The target is a PAS fold-3 domain-containing protein from the Rhizobium/Agrobacterium group.

Target sequence, possibly a single domain of the protein: MPLHFEQPVIDKTEQSRAHIGITDVEVVQMLAAYRLFGFWRIDIETGHFFASEDVHAIFGLSYSDGPVNLTELMSRIHEEDRSLIAQTFEEASLHGVGFHFVYRVDNRLGGYKLVRSVGRFRNDQSGGGIVGITYEFVEKLRVVGFEDNTIPR

Starting minibinder: EKLTLEQLIYRSLRFYLRQARKSGGESKKKARDIFLALLEAHIKGKVSSPEEAKKWLEENGFYLDENDEVQEKKQ

Predicted structure:
């Protein structure tokens, strides 16, 4: 499957939203609603990769608040996409820039699902680190959902 | 007290991350290639213990030093 390189939005600035009154917490909650949407961190000094519950679920892993099992994690990624992830990290690390990639993850049903990860470098702890989000990259037409399953159907 | 295989794989990742932060293309590429190859060997069952992983690293020009850090063998 050929790679598609995407350029960032030029001059992206923080939008004004005082007139809307939405909080950062509300934005995260709404982005994460109705899909697996998780958070992760790589400690550059140790190489340890920590991930939230939804990231573990995306990769079909048993949850742990310690470092993830790298062998299991990487085995769930399509083998052609493993080097893409490494090369993206290298380029981002060299230039200290944020990054994203979309890749194939074993859906545990005999096929693959698309997953998007977005990461950035953070230099506010001892030695810096990488933080990011990961979520299922799924599009379904004509789907409706509610956060509360007690609404009668 | 001994490293588990997963800890050793993380040591290979740490070596790669450290090389990726330095200038120099050849050492970075070697560190990446070794990390990915060791990981693939473990995924495929060719490396299944810390002892096998240490031997695998030495056959590929690397080793664990006295601090259990991955290092490249010198020419």
């Amino acid at each position: 499957m050929p790679l598609h390189f995407e350029q960032p939005v030029i001059d992206k600035t923080e939008q004004s939203r005082a007139h809307i009154g939405i909080t950062d917490v509300e934005v995260v909650q709404m982005l994460a609603a109705y899909r697996l949407f998780g958070f992760w961190r790589i400690d550059i000094e140790t190489g340890h990769f920590f991930a939230s519950e939804d990231v573990h679920a995306i990769f079909g892993l048993s949850y742990s608040d310690g470092p993830v099992n790298l062998t299991e994690l990487m085995s769930r990624i399509h083998e052609e996409d493993r080097s893409l992830i490494a090369q993206t990290f290298e380029e981002a690390s060299l230039h200290g820039v944020g990054f994203h990639f979309v890749y194939r993850v074993d859906n545990r049903l005999g096929g693959y699902k698309l997953v998007r990860s977005v990461g950035r470098f953070r230099n506010d702890q001892s030695g810096g680190g990488i933080v990011g989000i990961t979520y299922e990259f799924v599009e379904k037409l004509r789907v409706v959902g509610f956060e509360d399953n007690t609404i009668p159907r | 007290e001994k490293l588990t295989l997963e800890q050793l794989i993380y040591r290979s990742l740490r070596f790669y991350l450290r090389q990726a932060r330095k200038s120099g293309g050849e050492s970075k590429k070697k560190a990446r290639d070794i990390f990915l190859a060791l990981l693939e060997a473990h995924i495929k069952g060719k490396v299944s213990s810390p002892e096998e992983a240490k031997k695998w690293l030495e056959e590929n020009g690397f080793y664990l030093d006295e601090n259990d850090e991955v290092q490249e063998k010198k020419q």

All structures and binding effects described here are computed predictions, not measurements.

The first candidate, R14K/A20S/R32L/L39E, ranks far lower than the starting design, which remains the incumbent, the design on which the next candidate is built. The variant cannot be placed reliably on the target, so only the old contacts offer clues. Binder R32 forms a salt bridge with target E90, which leucine cannot keep, and binder L39 lies against target T71 and M74, where a partly buried glutamate could be costly. Binder R14 rests on target E45 and T46, while A20 makes only marginal contact. No single substitution can be blamed.

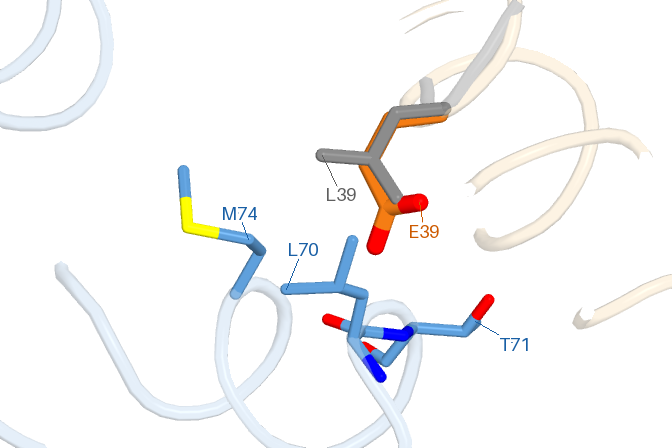
L39E, laid onto the earlier pose, beside target L70, T71 and M74, with the old side chain gray, the new one orange and target residues blue. Dashes in these pictures mark polar contacts in a single prediction; only those that persist from model to model count as bonds in the text.

L13H/L17F/R21I/I43Y is a large predicted loss, again with no dependable binding mode. In the incumbent, two leucines of the binder's first helix cover nonpolar surface: L13 meets target G47 and L70, and L17 meets target F89. Binder R21 touches target I44, and binder I43 touches target S75. Changing size or polarity at all these points may spoil the fit of both helices.

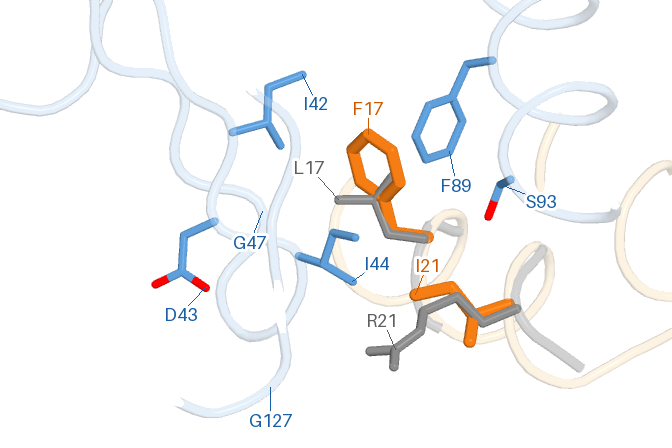
L17F and R21I, laid onto the earlier pose, near target I42, I44, G47 and F89.

H42R ranks higher and becomes the incumbent. On the binder's second helix, the arginine leans against target T71 just as the histidine does, while binder E6 loses a hydrogen bond to the backbone of target L70. These contacts do not explain the improvement.

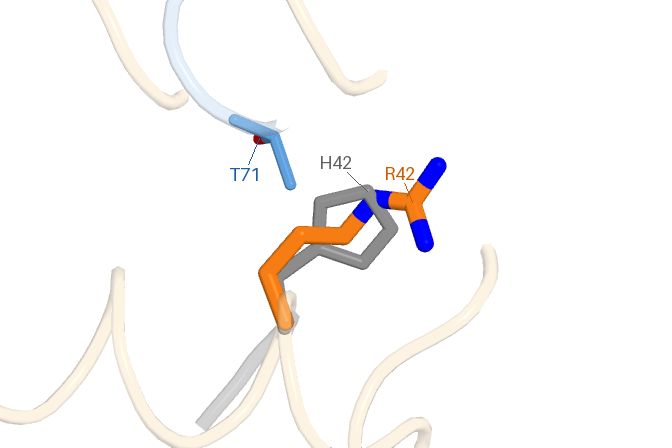
H42R next to target T71.

With L13R/K28L/S48N/E69Q, predicted affinity is lower. Binder R13 keeps the contact with target L70 and hydrogen-bonds to the backbone of target G47, and binder E6 recovers its bond to the L70 backbone. Binder L28 still touches target E90 but lacks the lysine's salt bridge. Binder positions 48 and 69 make no lasting contact before or after. Placing a long, charged arginine beside nonpolar surface is one possible cost, though this candidate does not isolate it.

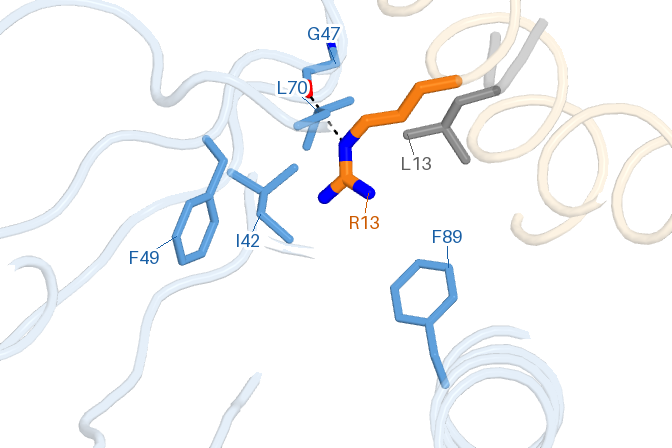
L13R among target I42, G47, F49, L70 and F89.

Y10H is predicted to destabilize the complex. Binder Y10, on the first helix, nestles against target G47, H48, P67 and L70 and hydrogen-bonds to the backbone of target F49 and V68. Histidine retains the H48 and L70 contacts but bonds to the G47 backbone instead, probably because it cannot reach as far as the tyrosine hydroxyl. A new salt bridge between binder R18 and target E45 does not make up the difference.

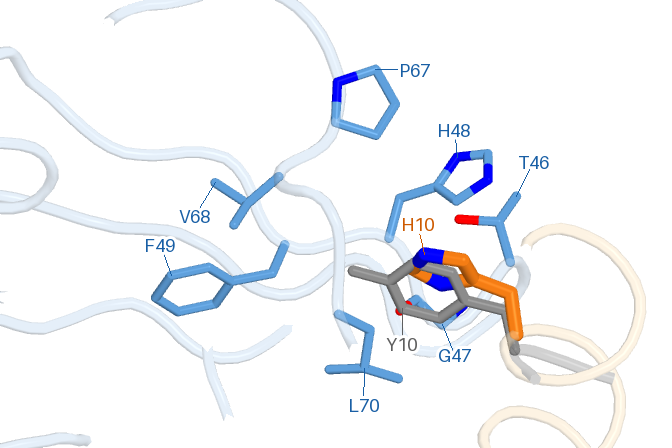
Y10H with target G47, H48, F49, P67, V68 and L70.

R32A is predicted to be very harmful. From the second helix, binder R32 lies along target Q87 and pairs its charge with target E90, whereas alanine only grazes E90. Other contacts shift too: binder Y10 loses its bond to the target F49 backbone, and binder L13 leaves target G47. The gains, including a salt bridge from binder K44 to target E79, do not compensate, which suggests that the arginine's reach and charge matter at this spot.

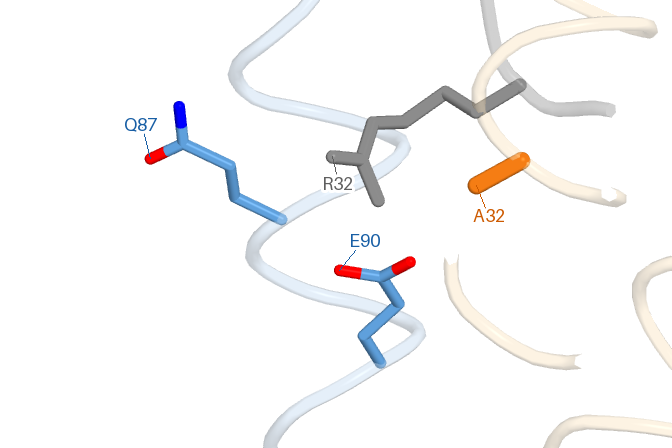
R32A facing target Q87 and E90.

The candidate E6A/L17F/F35I/L39E ranks lower than the incumbent. It sits on the target in a different way. Binder position 6 moves from target N69 and T71 to the backbone of E45, and position 17 from target F89 to M74 and R82. Binder I35 hydrogen-bonds through its backbone to target T71, and position 39 trades target M74 for N69 and L70. With the whole interface rearranged, the new contacts say little about any one substitution.

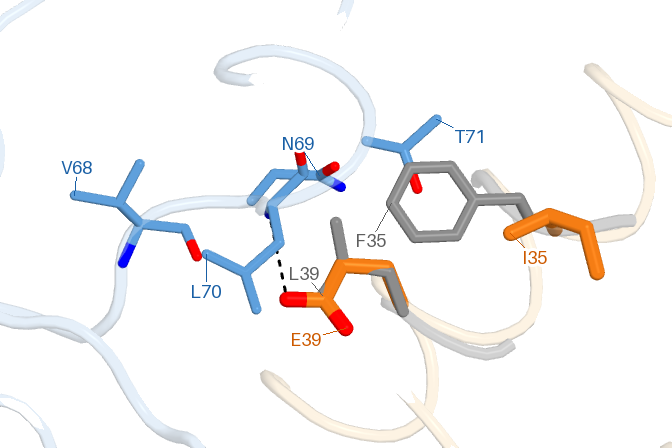
L39E and F35I near target V68, N69, L70 and T71, with the old binder laid onto the new pose.

Y10F/L17M/A20V/R21Y brings a predicted loss. Lacking the hydroxyl, binder F10 makes neither of the tyrosine's bonds to the target backbone and keeps only target G47 as a partner. Binder M17 merely brushes target F89. The other two positions gain contacts, V20 with target F89, E90 and S93, and Y21 with target I44, F121, G127 and G128. Weaker anchoring at position 10 may outweigh these additions, although the four effects cannot be separated.

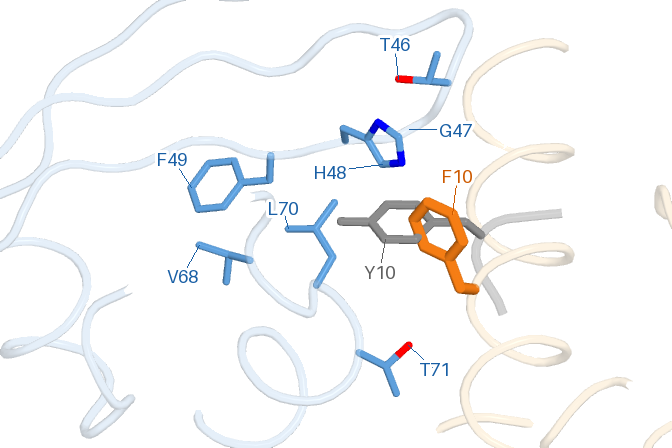
Y10F with target G47, H48, F49, V68 and L70.

For E6Y, predicted affinity is far lower. Binder E6 sits against target N69 and hydrogen-bonds to both the backbone and side chain of target T71, at the start of a helix, where exposed backbone NH groups generally welcome a carboxylate. The tyrosine variant has no trustworthy placement. A bulky, neutral ring is presumably a poor replacement for that charged acceptor.

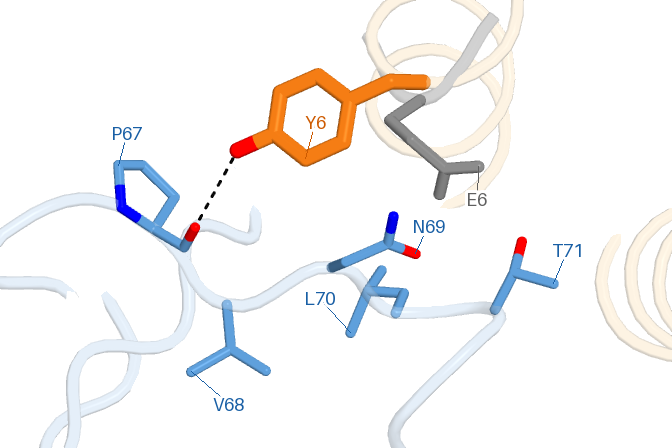
E6Y beside target N69, L70 and T71.

K28A is predicted to be harmless, ranking about level with the incumbent, which stays. Binder K28 lies against target E90 and forms a salt bridge with it, while alanine hardly reaches it. This bridge appears dispensable, perhaps because binder R32 already pairs with the same glutamate.

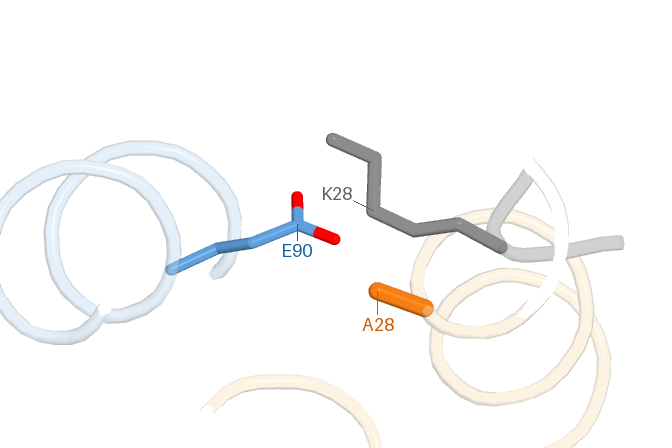
K28A opposite target E90.

K28Y, at the same binder position, ranks lower. Tyrosine stays in contact with target E90 but forms no salt bridge. Since alanine gives up that bridge without penalty, the likelier problem is fitting a large aromatic ring here.

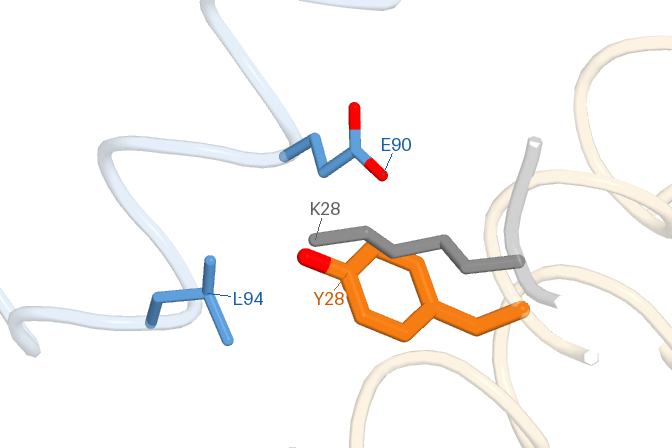
K28Y with target E90 and L94.

Y16L is predicted to be harmful. Binder Y16 rests on target E90 and hydrogen-bonds to both that residue and the backbone of target A86. Leucine still touches E90 but makes neither bond. Elsewhere, binder Y10 gains contact with target F49, and binder L13 loses target G47. The cost could come from removing the ring, the hydroxyl or both.

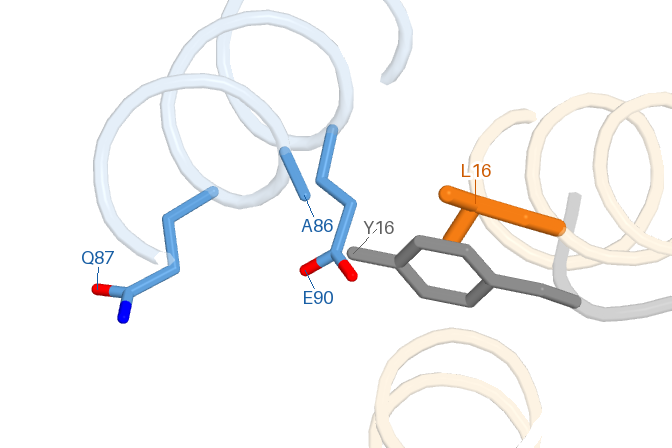
Y16L near target A86, Q87 and E90.

L17M/A20Y/R42H/I43Q ranks far lower. No convincing complex emerges, so any explanation rests on the incumbent. There, binder A20 sits just at the edge of contact with target E90 and L94, possibly leaving too little room for tyrosine. Binder I43 covers target M74 and S75, and glutamine would make that contact more polar. The candidate also alters the binder's contact with target F89 and undoes the earlier favorable substitution at position 42.

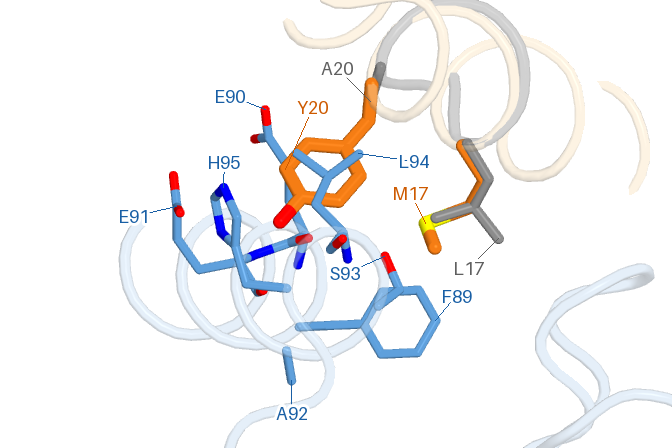
L17M and A20Y, laid onto the earlier pose, near target F89, E90, S93 and L94.

Y10N is predicted to destabilize the complex severely. Asparagine manages a hydrogen bond to the backbone of target G47 but gives up all of the tyrosine's packing, along with its bonds to target F49 and V68. Histidine, which preserves some packing, costs less, so the ring itself seems to contribute at binder position 10, alongside the reach of the hydroxyl.

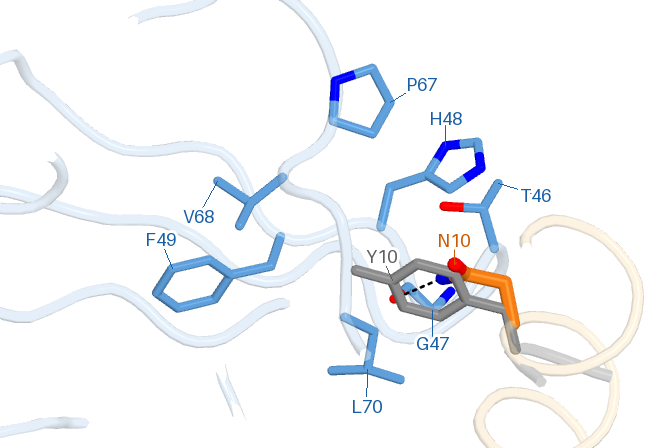
Y10N with target G47, H48, F49, P67, V68 and L70.

Q7E yields a predicted gain and joins H42R in the incumbent. Binder Q7 has no consistent partner on the target, whereas glutamate hydrogen-bonds to target H48, a residue that binder Y10 also touches. A carboxylate is a stronger acceptor than an amide, which plausibly lets this first-helix position engage the histidine.

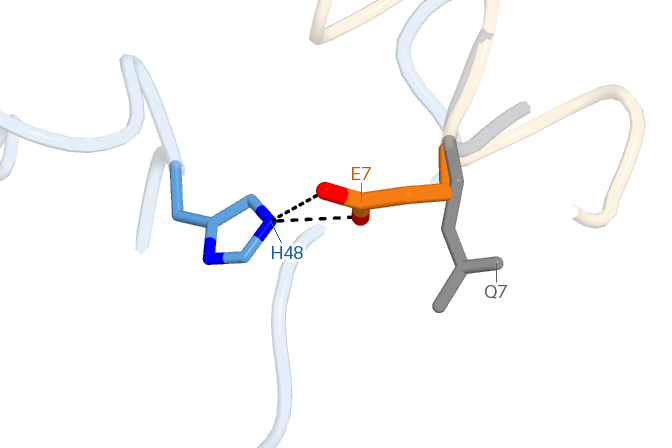
Q7E next to target H48.

Q19M leaves predicted affinity essentially unchanged and is not carried forward. Neither glutamine nor methionine at this position on the binder's first helix stays in touch with the target, which fits the neutral result.

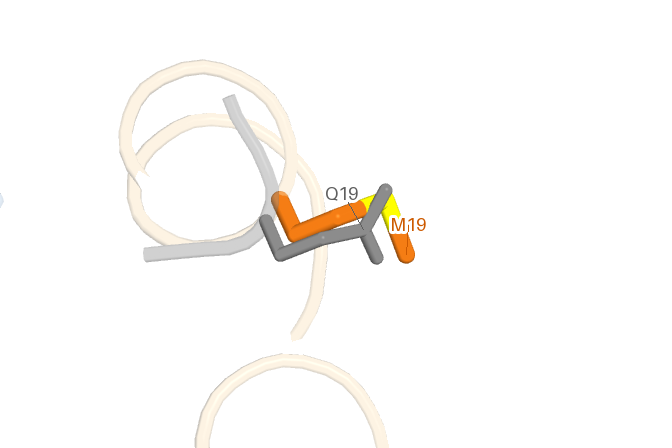
Q19M, with no target residue near enough to be drawn.

L13Q/Y16F/E26D/R42L is predicted to stabilize the complex, and all four substitutions enter the incumbent. Binder Q13 keeps the contact with target L70 and hydrogen-bonds to the target G47 backbone, as arginine does there, but without the charge. Binder F16 still lies on target A86 and E90 despite losing the tyrosine's hydrogen bonds, hinting that the ring is what Y16L lacks. Binder L42 only skims target T71, D26 has no regular target contact, and binder Y10 gains contact with target F49. The credit belongs to the set as a whole.

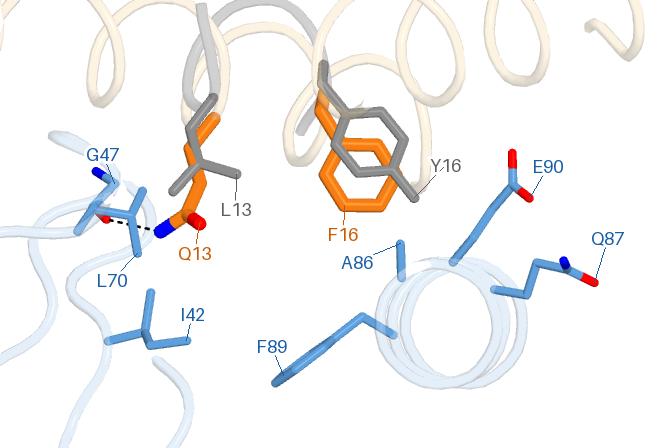
Y16F and L13Q with target G47, L70, A86, F89 and E90.

K28Y, applied to this new incumbent, ranks far lower. Lysine and tyrosine both touch target E90, and here there is no salt bridge to lose. Binder F16, however, comes away from target A86. The added ring may disturb the packing around E90, though the contacts do not fully account for the size of the drop.

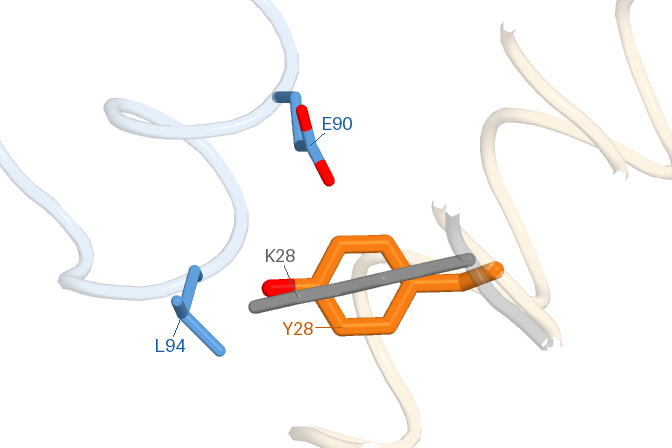
K28Y beside target E90 and L94.

S23M/R32H/L36T/I43Q produces a large predicted loss, and its position on the target is uncertain. Three of the substitutions fall on the contact face of the binder's second helix. In the incumbent, R32 spans target A86, Q87 and E90 and forms the salt bridge, L36 lies on target R82, S83 and A86, and I43 covers target M74 and S75. Shorter or more polar replacements probably weaken this strip, in line with R32A. Binder S23, in a loop, scarcely reaches target L94.

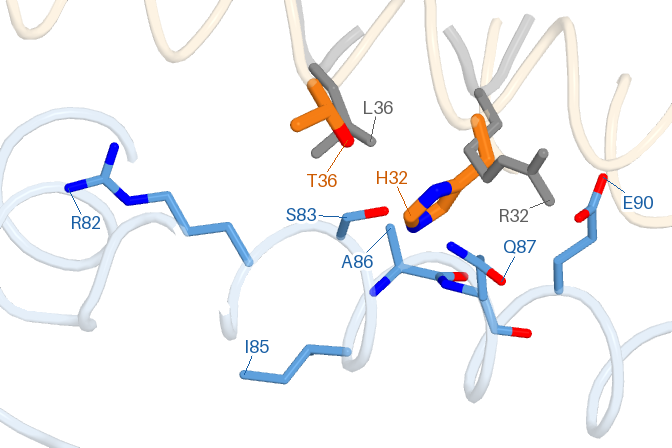
R32H and L36T, laid onto the earlier pose, near target R82, S83, A86, Q87 and E90.

The best design overall carries Q7E/L13Q/Y16F/E26D/H42L relative to the start. It ranks far higher than the starting design, and its interface is modelled with confidence.

Its sequence: EKLTLEELIYRSQRFFLRQARKSGGDSKKKARDIFLALLEALIKGKVSSPEEAKKWLEENGFYLDENDEVQEKKQ

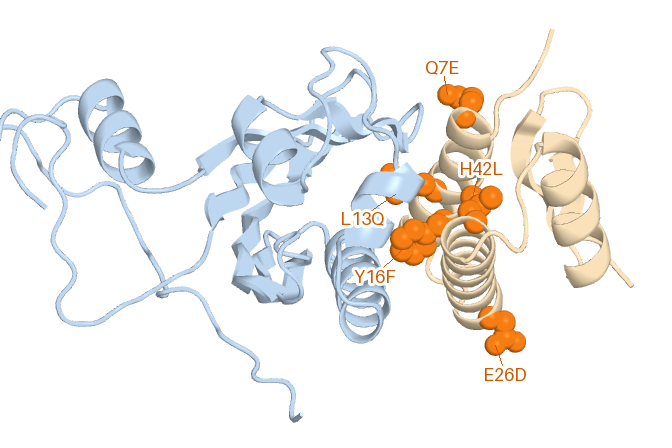
The whole final complex, with the target pale blue, the binder pale orange and the side chains that differ from the start as orange spheres.

On the binder's first helix, the predictions favor tyrosine at position 10, where it fits against target G47, H48, F49, P67 and L70 and bonds to the F49 and V68 backbone. They favor glutamates nearby, at position 6 by target N69 and at position 7 facing target H48. Position 16 appears to prefer an aromatic ring over target A86 and E90. Glutamine at 13 offers a bond to the target G47 backbone, although it and F16 are supported only as part of a combination.

On the second helix, the predictions favor arginine at 32, paired with target E90. The best design also keeps nonpolar F35, L36, L39 and I43 against the target helices bearing L70, M74 and A86, though none of these is tested alone. Binder position 19 tolerates methionine, and position 28 tolerates alanine. Position 42 does better with arginine than histidine, yet holds leucine in the best design. The changes predicted to be worth avoiding are smaller side chains at 10 or 32, leucine at 16, and tyrosine at 6 or 28. Glutamate at 39 and glutamine at 43 are suspect too, since they appear only in combinations that rank lower.